Student: The target is a nucleic-acid-binding protein from transposon X-element of Eumeta variegata, possibly a single domain: MGVAVDRMRKARGQKVVLSCSSVEDAKKIEERLKIRGADLKVAKPEMRLPTVIIRDVLRVNSDEDIVRSLRTQNRHLSEGLDWDKVRARVCYRRRARNDLECHPVLEVSPELYHRLIKAGFVYVGLQRRPVWDQSPLVQCSRCLGYGHGKRYCKEVSERCAHCGGEHTGITCRARKDGEPPKCVNCTKAGCEDTAHGAFSSECGVRAKWDDMARSKVAYC

The starting binder is a nanobody: QVQLVESGGGLVQAGDSLRLSCAASGRTSSFYLQGWFRQAPGKERERVASITWSGGSTDYADSVKGRFTISRDNAKRTLYLQMNTLKPEDTAVYYCAAVGRSLLQYWGQGTQVTVSS

Predicted complex (target, then binder):
Amino acid sequence: MGVAVDRMRKARGQKVVLSCSSVEDAKKIEERLKIRGADLKVAKPEMRLPTVIIRDVLRVNSDEDIVRSLRTQNRHLSEGLDWDKVRARVCYRRRARNDLECHPVLEVSPELYHRLIKAGFVYVGLQRRPVWDQSPLVQCSRCLGYGHGKRYCKEVSERCAHCGGEHTGITCRARKDGEPPKCVNCTKAGCEDTAHGAFSSECGVRAKWDDMARSKVAYC
Amino acid sequence: QVQLVESGGGLVQAGDSLRLSCAASGRTSSFYLQGWFRQAPGKERERVASITWSGGSTDYADSVKGRFTISRDNAKRTLYLQMNTLKPEDTAVYYCAAVGRSLLQYWGQGTQVTVSS
Repeated sequence: MGVAVDRMRKARGQKVVLSCSSVEDAKKIEERLKIRGADLKVAKPEMRLPTVIIRDVLRVNSDEDIVRSLRTQNRHLSEGLDWDKVRARVCYRRRARNDLECHPVLEVSPELYHRLIKAGFVYVGLQRRPVWDQSPLVQCSRCLGYGHGKRYCKEVSERCAHCGGEHTGITCRARKDGEPPKCVNCTKAGCEDTAHGAFSSECGVRAKWDDMARSKVAYC
Repeated sequence: QVQLVESGGGLVQAGDSLRLSCAASGRTSSFYLQGWFRQAPGKERERVASITWSGGSTDYADSVKGRFTISRDNAKRTLYLQMNTLKPEDTAVYYCAAVGRSLLQYWGQGTQVTVSS
């Protein structure tokens, strides 16, 4: 093929996923595979939209208020966008330290995603708040493993995010005593560096799972 | 209940200054954040400026930074918006708003500001 492929990865069910730097390159690959790959099934993977998180937004703002604010109060983001084609939706909200506030997670079209990340902030209602990239990775809050949420977890007891023990983090004696954390996932994988919490951004196992989850997202 | 009443709007020429006031009555000790919005004809309401109840933090829309100043007078329970170097594009109905710790949002009735060229 005379077309650039940025990444190739093995996927479930004897499938291979190819990633390209442009839509044009992806179309060229698709066309050539359809002609030459008569004994292969070629399909575009179902791609998720990228997500961002807005930090410390007042809970009084409804989902509609937040999306309207993006369009009407943030000209540096919205200028030149075709809002008939742009998608922006509040998916869920994370708890903030201030009980008057929350952290909305929004699913957004790729162009809006890049503008949000470049700006690093948005105006919502009366506030100006940071915007960060939000990983699509699902990490279970019970077993701390990846690829499922707590509702679908087969484990009976909770794992401590600090030490990996079968107790809640609130009751963790090691954490209260100031002992260093021990990641349960990195311990199971036999990694040398296990001295971090299970939700830590420094976790190597989490980083590998994060890369896999992001490969299913259309950032372009 | 909490009531917010704006005043100080009017017709001015470009380059002029104008000071808006927002008098609050009722139980204001529960306020967390206050601010000003504006709405031009045929457009959606947009944030102009905000200030925390303590007065320690302010924020401004890019279109008004350096020209507008938000402030409070706690003794008078009044929020102000000092608008300098007014432009025709500042023409709008200006609304005072407050967010309380009970997650209630309060709005004033609005005051018209018209800036002629």

Where do they meet?

Tutor: Every structure and outcome here is a computed prediction, untested by experiment. Numbering is sequential along each chain. The target offers hydrophobic Leu58, Val60, Leu100 and Leu126, alongside polar Asn98, Glu101, Arg128 and Arg129. All three binder CDR loops take part, as do framework residues Phe37, Glu44 and Arg47.

Student: What does S54G do in the binder's CDR2?

Tutor: It scores below the parent sequence, our best design so far. Ser54 has no stable target contact, yet the candidate cannot be placed reliably. The contacts don't explain this.

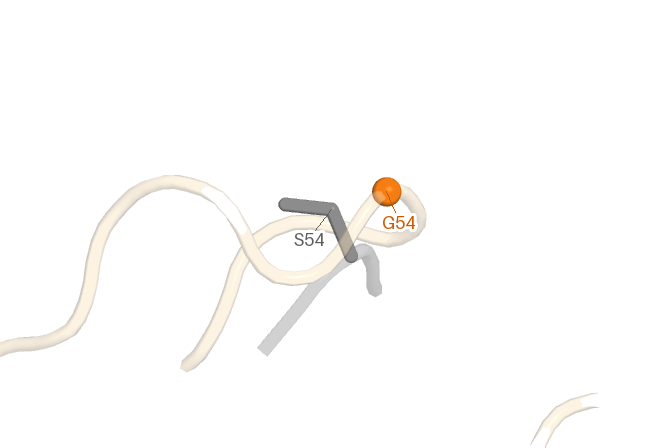
S54G, with no target residue near enough to draw; close-ups show old side chains in gray, new ones in orange and target residues in blue. Throughout, dashed lines are the polar contacts of just the one model drawn; some don't hold up in repeat predictions, and the text doesn't count them.

Student: And S50F, in the same loop?

Tutor: The predicted effect is negative. Ser50 touches target Leu126 and hydrogen-bonds to its backbone. Phenylalanine adds bulk and lacks the hydroxyl, which may be why no dependable pose emerges.

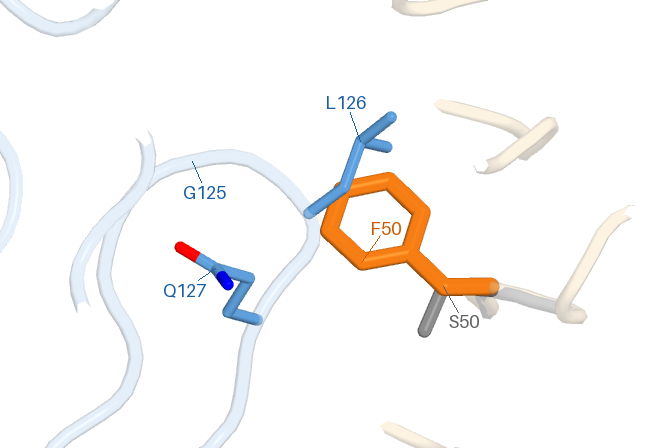
S50F overlaid on the parent pose, beside target Gly125, Leu126 and Gln127.

Student: What about Y32G and L33Y in CDR1, with V99F in CDR3?

Tutor: This candidate comes out behind in the prediction, its placement uncertain. Tyr32 lies against target Leu58 and Leu100 and hydrogen-bonds to target Asn98 and Glu101. Leu33 meets target Leu126, and Val99 meets target Leu58 and Val60. Losing the tyrosine is plausibly costly, but no mutation is isolated.

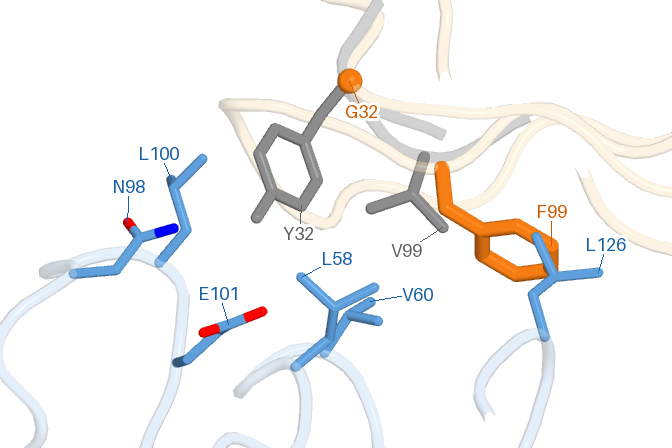
Y32G and V99F on the parent pose, near target Leu58, Val60, Leu100 and Glu101.

Student: Suppose CDR3 takes V99L, G100S and S102D?

Tutor: The modelled interface deteriorates, leaving no trustworthy pose. Of the three original residues, only Val99 consistently touches the target. Leucine might fit poorly, or losing glycine might restrict the loop.

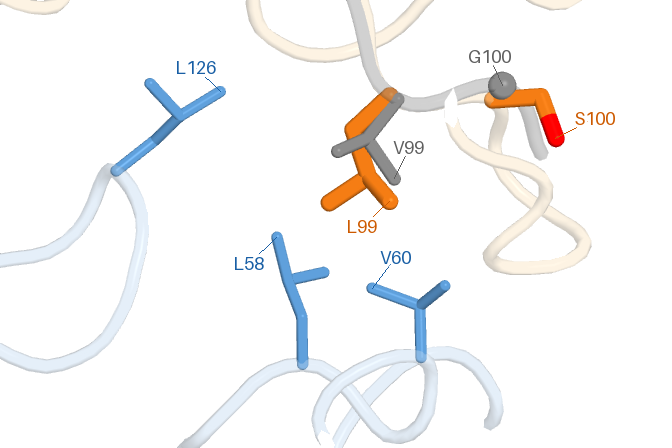
V99L and G100S on the parent pose, near target Leu58, Val60 and Leu126.

Student: How do Y32F, D59E and L103Y fare?

Tutor: They score below the parent sequence. Phenylalanine lacks Tyr32's hydroxyl, glutamate lengthens CDR2's Asp59 beside target Arg128, and tyrosine enlarges CDR3's Leu103 against target Arg59 and Leu100. Any could matter, and the new arrangement is unresolved.

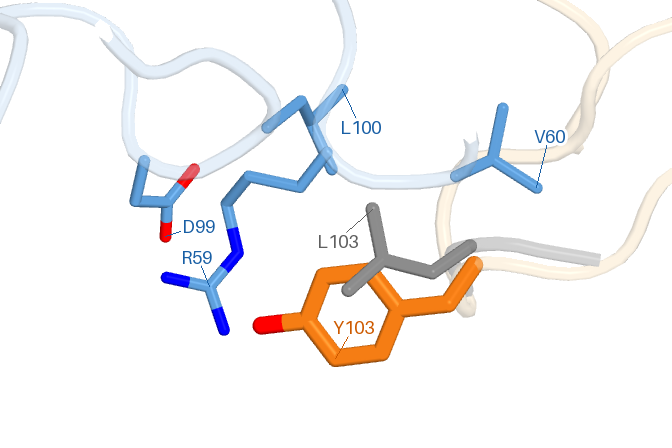
L103Y on the parent pose, beside target Arg59, Val60 and Leu100.

Student: And Q34E, D59E and R101N?

Tutor: Their predicted effect is negative. Gln34 in CDR1 grazes target Leu126, Asp59 meets target Arg128, and Arg101 in CDR3 rests on target Leu100. A new charge near the target's Leu126 could be unfavorable, but without a reliable pose that is conjecture.

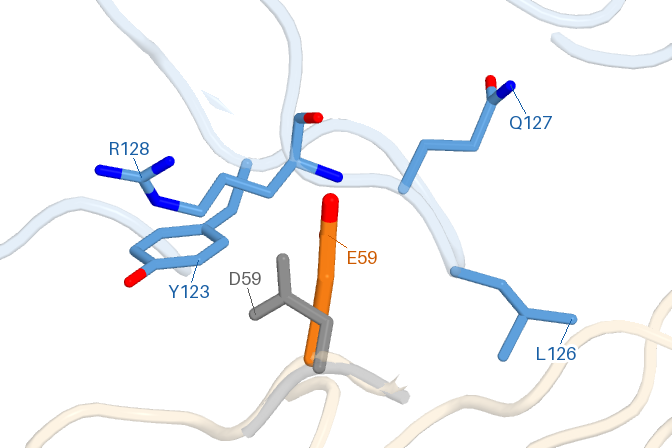
D59E on the parent pose, near target Tyr123 and Arg128.

Student: What happens with L33R, V99I and L104V?

Tutor: The candidate falls behind in the prediction and finds no clear placement. Leu33 and Val99 both touch hydrophobic target residues, while Leu104 has no regular partner. Charged arginine may suit target Leu126 poorly, though the other mutations could contribute.

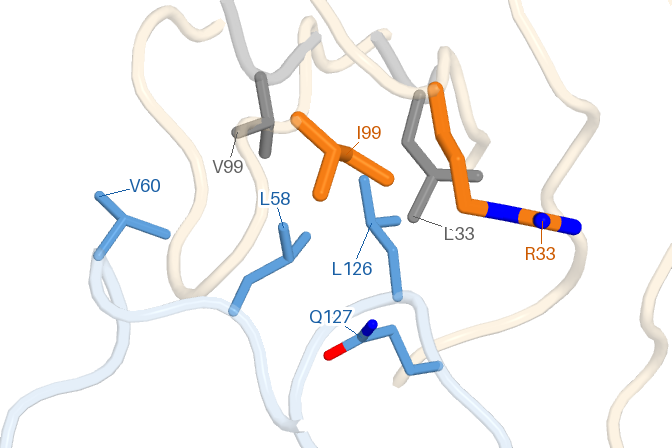
L33R and V99I on the parent pose, near target Leu58, Val60 and Leu126.

Student: How about Y32L, L33I and D59R?

Tutor: The modelled interface deteriorates, and the pose becomes doubtful. Leucine cannot supply Tyr32's side-chain hydrogen bonding, isoleucine changes the shape facing target Leu126, and arginine puts positive charge near target Arg128. Each is a possible cause.

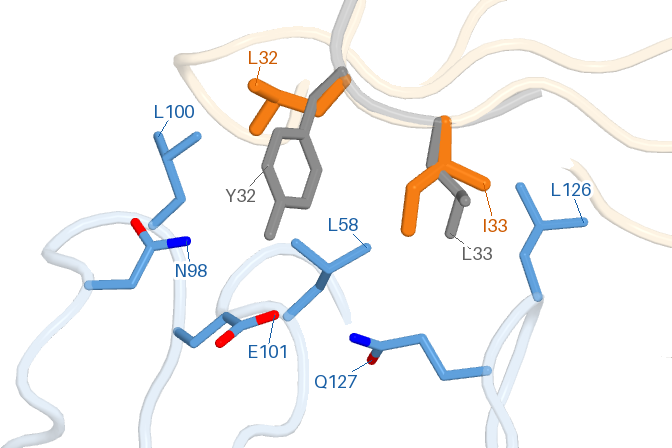
Y32L and L33I on the parent pose, near target Asn98, Glu101 and Leu126.

Student: What do G55D, L104T and Q105Y do?

Tutor: The modelled interface improves greatly, and this becomes the parent sequence. In CDR3, Gln105 only brushes target Val60, whereas Tyr105 lies against target Val60 and Leu126 and hydrogen-bonds to the latter's backbone. Thr104 now grazes target Val60, binder Val99 loses that contact, and CDR2's position 55 stays without a partner. The tyrosine seems the likeliest contributor, but it doesn't arrive alone.

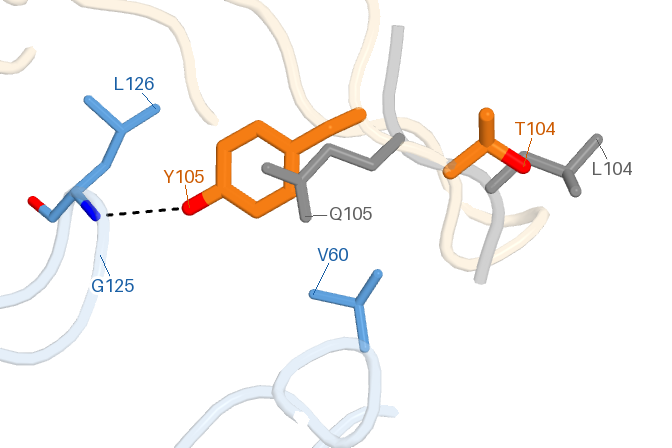
Q105Y and L104T, with target Val60, Gly125 and Leu126.

Student: From there, what about G35P, S50D and L103S?

Tutor: The candidate scores far below its parent, with no credible pose. Proline constrains CDR1 where Gly35 skims target Leu126. Aspartate puts charge where Ser50 bonds to that residue's backbone, and serine shrinks Leu103, which covers target Arg59, Val60 and Leu100. All three could hurt.

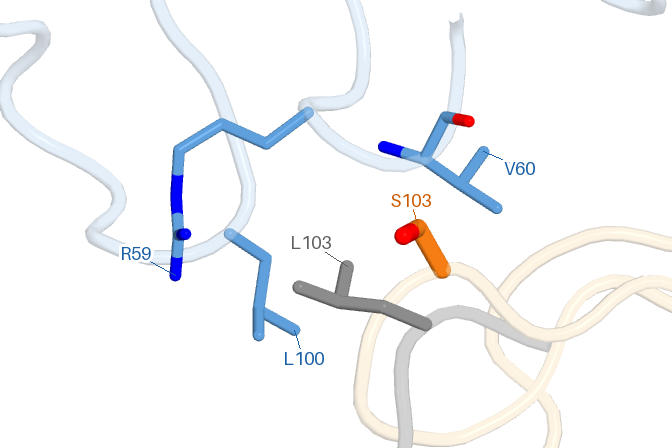
L103S on the parent pose, beside target Arg59, Val60 and Leu100.

Student: And V99I alone?

Tutor: The predicted effect is negative. Val99 touches target Leu58, while Ile99 meets target Val60 and Leu126 instead. Binder Arg47 and Asp62 gain hydrogen bonds to target Gln73 and Tyr123, respectively, but binder Tyr105 loses its bond to the target backbone. Even one extra carbon appears to shift the fit.

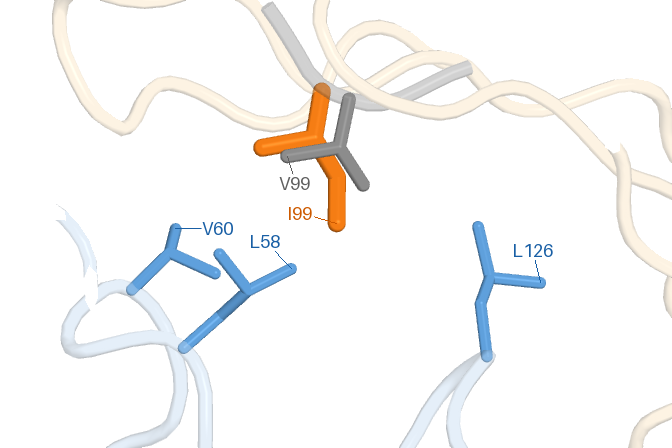
V99I, with target Leu58, Val60 and Leu126.

Student: What about S102D alone?

Tutor: It comes out ahead in the prediction and is carried forward. Neither serine nor aspartate holds a target contact here, so contacts offer no explanation. This mutation also appears in an earlier losing trio, a reminder that a group's outcome need not apply to each member.

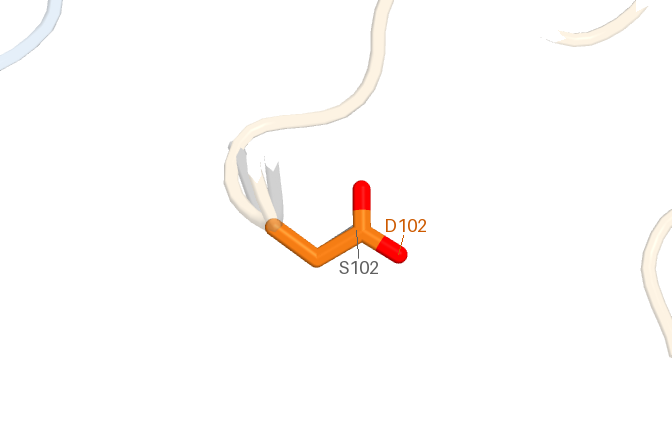
S102D, with no target residue near enough to draw.

Student: How do S54G, R101G and Y105Q fare?

Tutor: The modelled interface deteriorates sharply, leaving placement uncertain. Ser54 has no lasting contact, but the other mutations remove the side chain on target Leu100 and the ring on target Val60 and Leu126. Lost packing and looser loops may both matter.

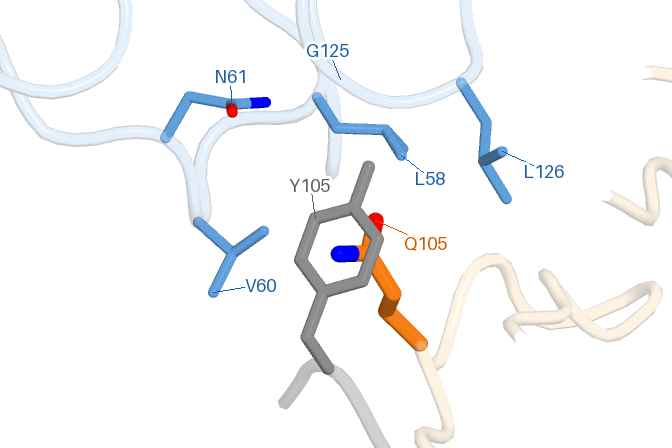
Y105Q, with target Val60, Gly125 and Leu126.

Student: And L33Y, T52N and R101I?

Tutor: This candidate scores above the parent sequence and replaces it. Tyr33 keeps leucine's contact with target Leu126, adds target Leu58 and Gln127, and hydrogen-bonds to target Arg129. Ile101 meets target Leu100 as arginine does, but without the charge, and position 52 has no steady partner either way. Binder Tyr32, Ser50 and Val99 also gain packing. Tyr33's wider reach may explain the result, though its share is not isolated.

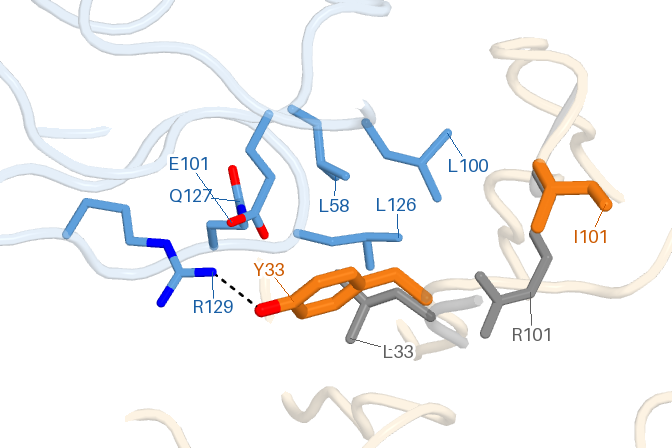
L33Y and R101I, with target Leu58, Leu100, Leu126 and Arg129.

Student: What follows from Y33A, I101G and Y105M?

Tutor: The predicted effect is strongly negative. Ala33 retains only target Leu126, Gly101 lets go of target Leu100, and Met105 keeps tyrosine's packing partners without its hydrogen bond. Binder Tyr32 also loses its hydrogen bonds and its contact with target Leu58. A new salt bridge from binder Glu44 to target Arg71 and a hydrogen bond from binder Arg47 to target Gln73 apparently cannot compensate.

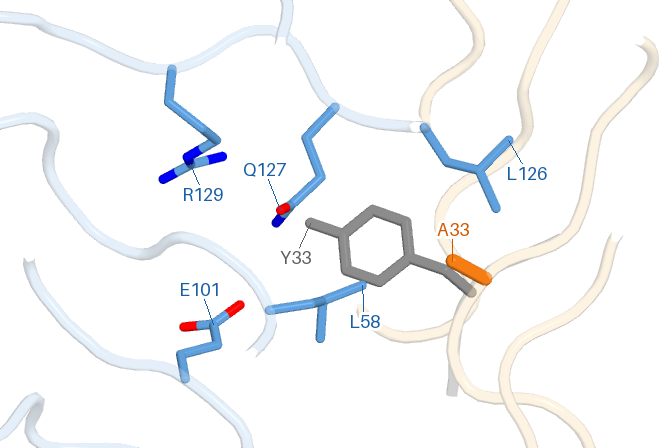
Y33A, with target Leu58, Leu126, Gln127 and Arg129.

Student: What does Y32R do?

Tutor: It comes out behind in the prediction. Tyr32 engages target Leu58, Asn98, Leu100 and Glu101, while Arg32 holds none of them. Binder Tyr33 loses its bond to target Arg129, and binder Arg47 leaves target Leu126. Some contacts form elsewhere, including binder Glu44's salt bridge to target Arg71, but the ring seems to help seat the wider interface.

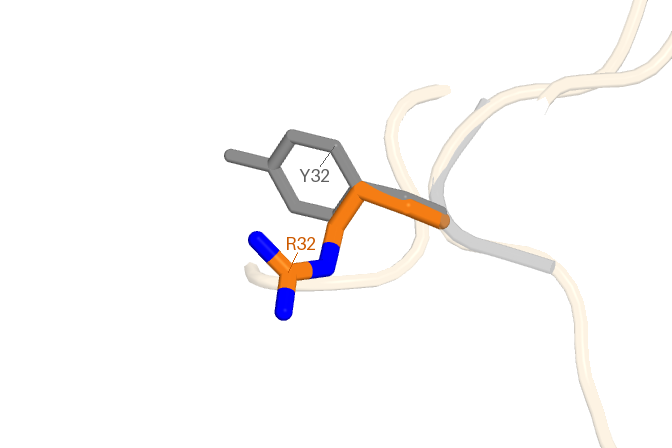
Y32R, with the old binder overlaid on the new pose and no target residue near enough to draw.

Student: Which design is best overall?

Tutor: The one carrying L33Y, T52N, G55D, R101I, S102D, L104T and Q105Y. It scores far above the start, with a confidently predicted interface: QVQLVESGGGLVQAGDSLRLSCAASGRTSSFYYQGWFRQAPGKERERVASINWSDGSTDYADSVKGRFTISRDNAKRTLYLQMNTLKPEDTAVYYCAAVGIDLTYYWGQGTQVTVSS

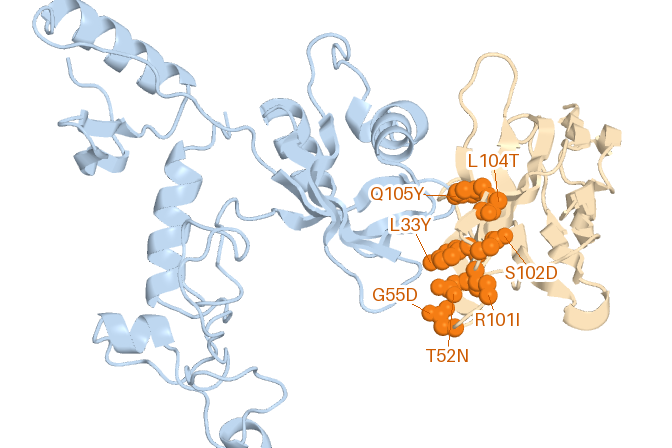
The final complex, with the target pale blue, the binder pale orange and mutated side chains as orange spheres.

Student: So what does this target want from a binder?

Tutor: The predictions favor tyrosines at binder positions 32, 33 and 105, covering hydrophobic target residues while making hydrogen bonds, though only position 32 is varied alone. Aliphatic Val99, Ile101 and Leu103 complete the packing around target Leu58, Val60 and Leu100. Binder Phe37, Arg47 and small, polar Ser50 surround target Leu126. Acidic binder residues Asp59 and Asp62 form salt bridges with target Arg128, although binder Lys65 puts a like charge nearby. Aspartate is also favored at binder position 102, for unclear reasons.

The predictions disfavor phenylalanine at binder position 50, isoleucine at 99, arginine at 32 and glycine at 54, along with combinations that strip away the tyrosines or shrink the side chains covering target Leu100.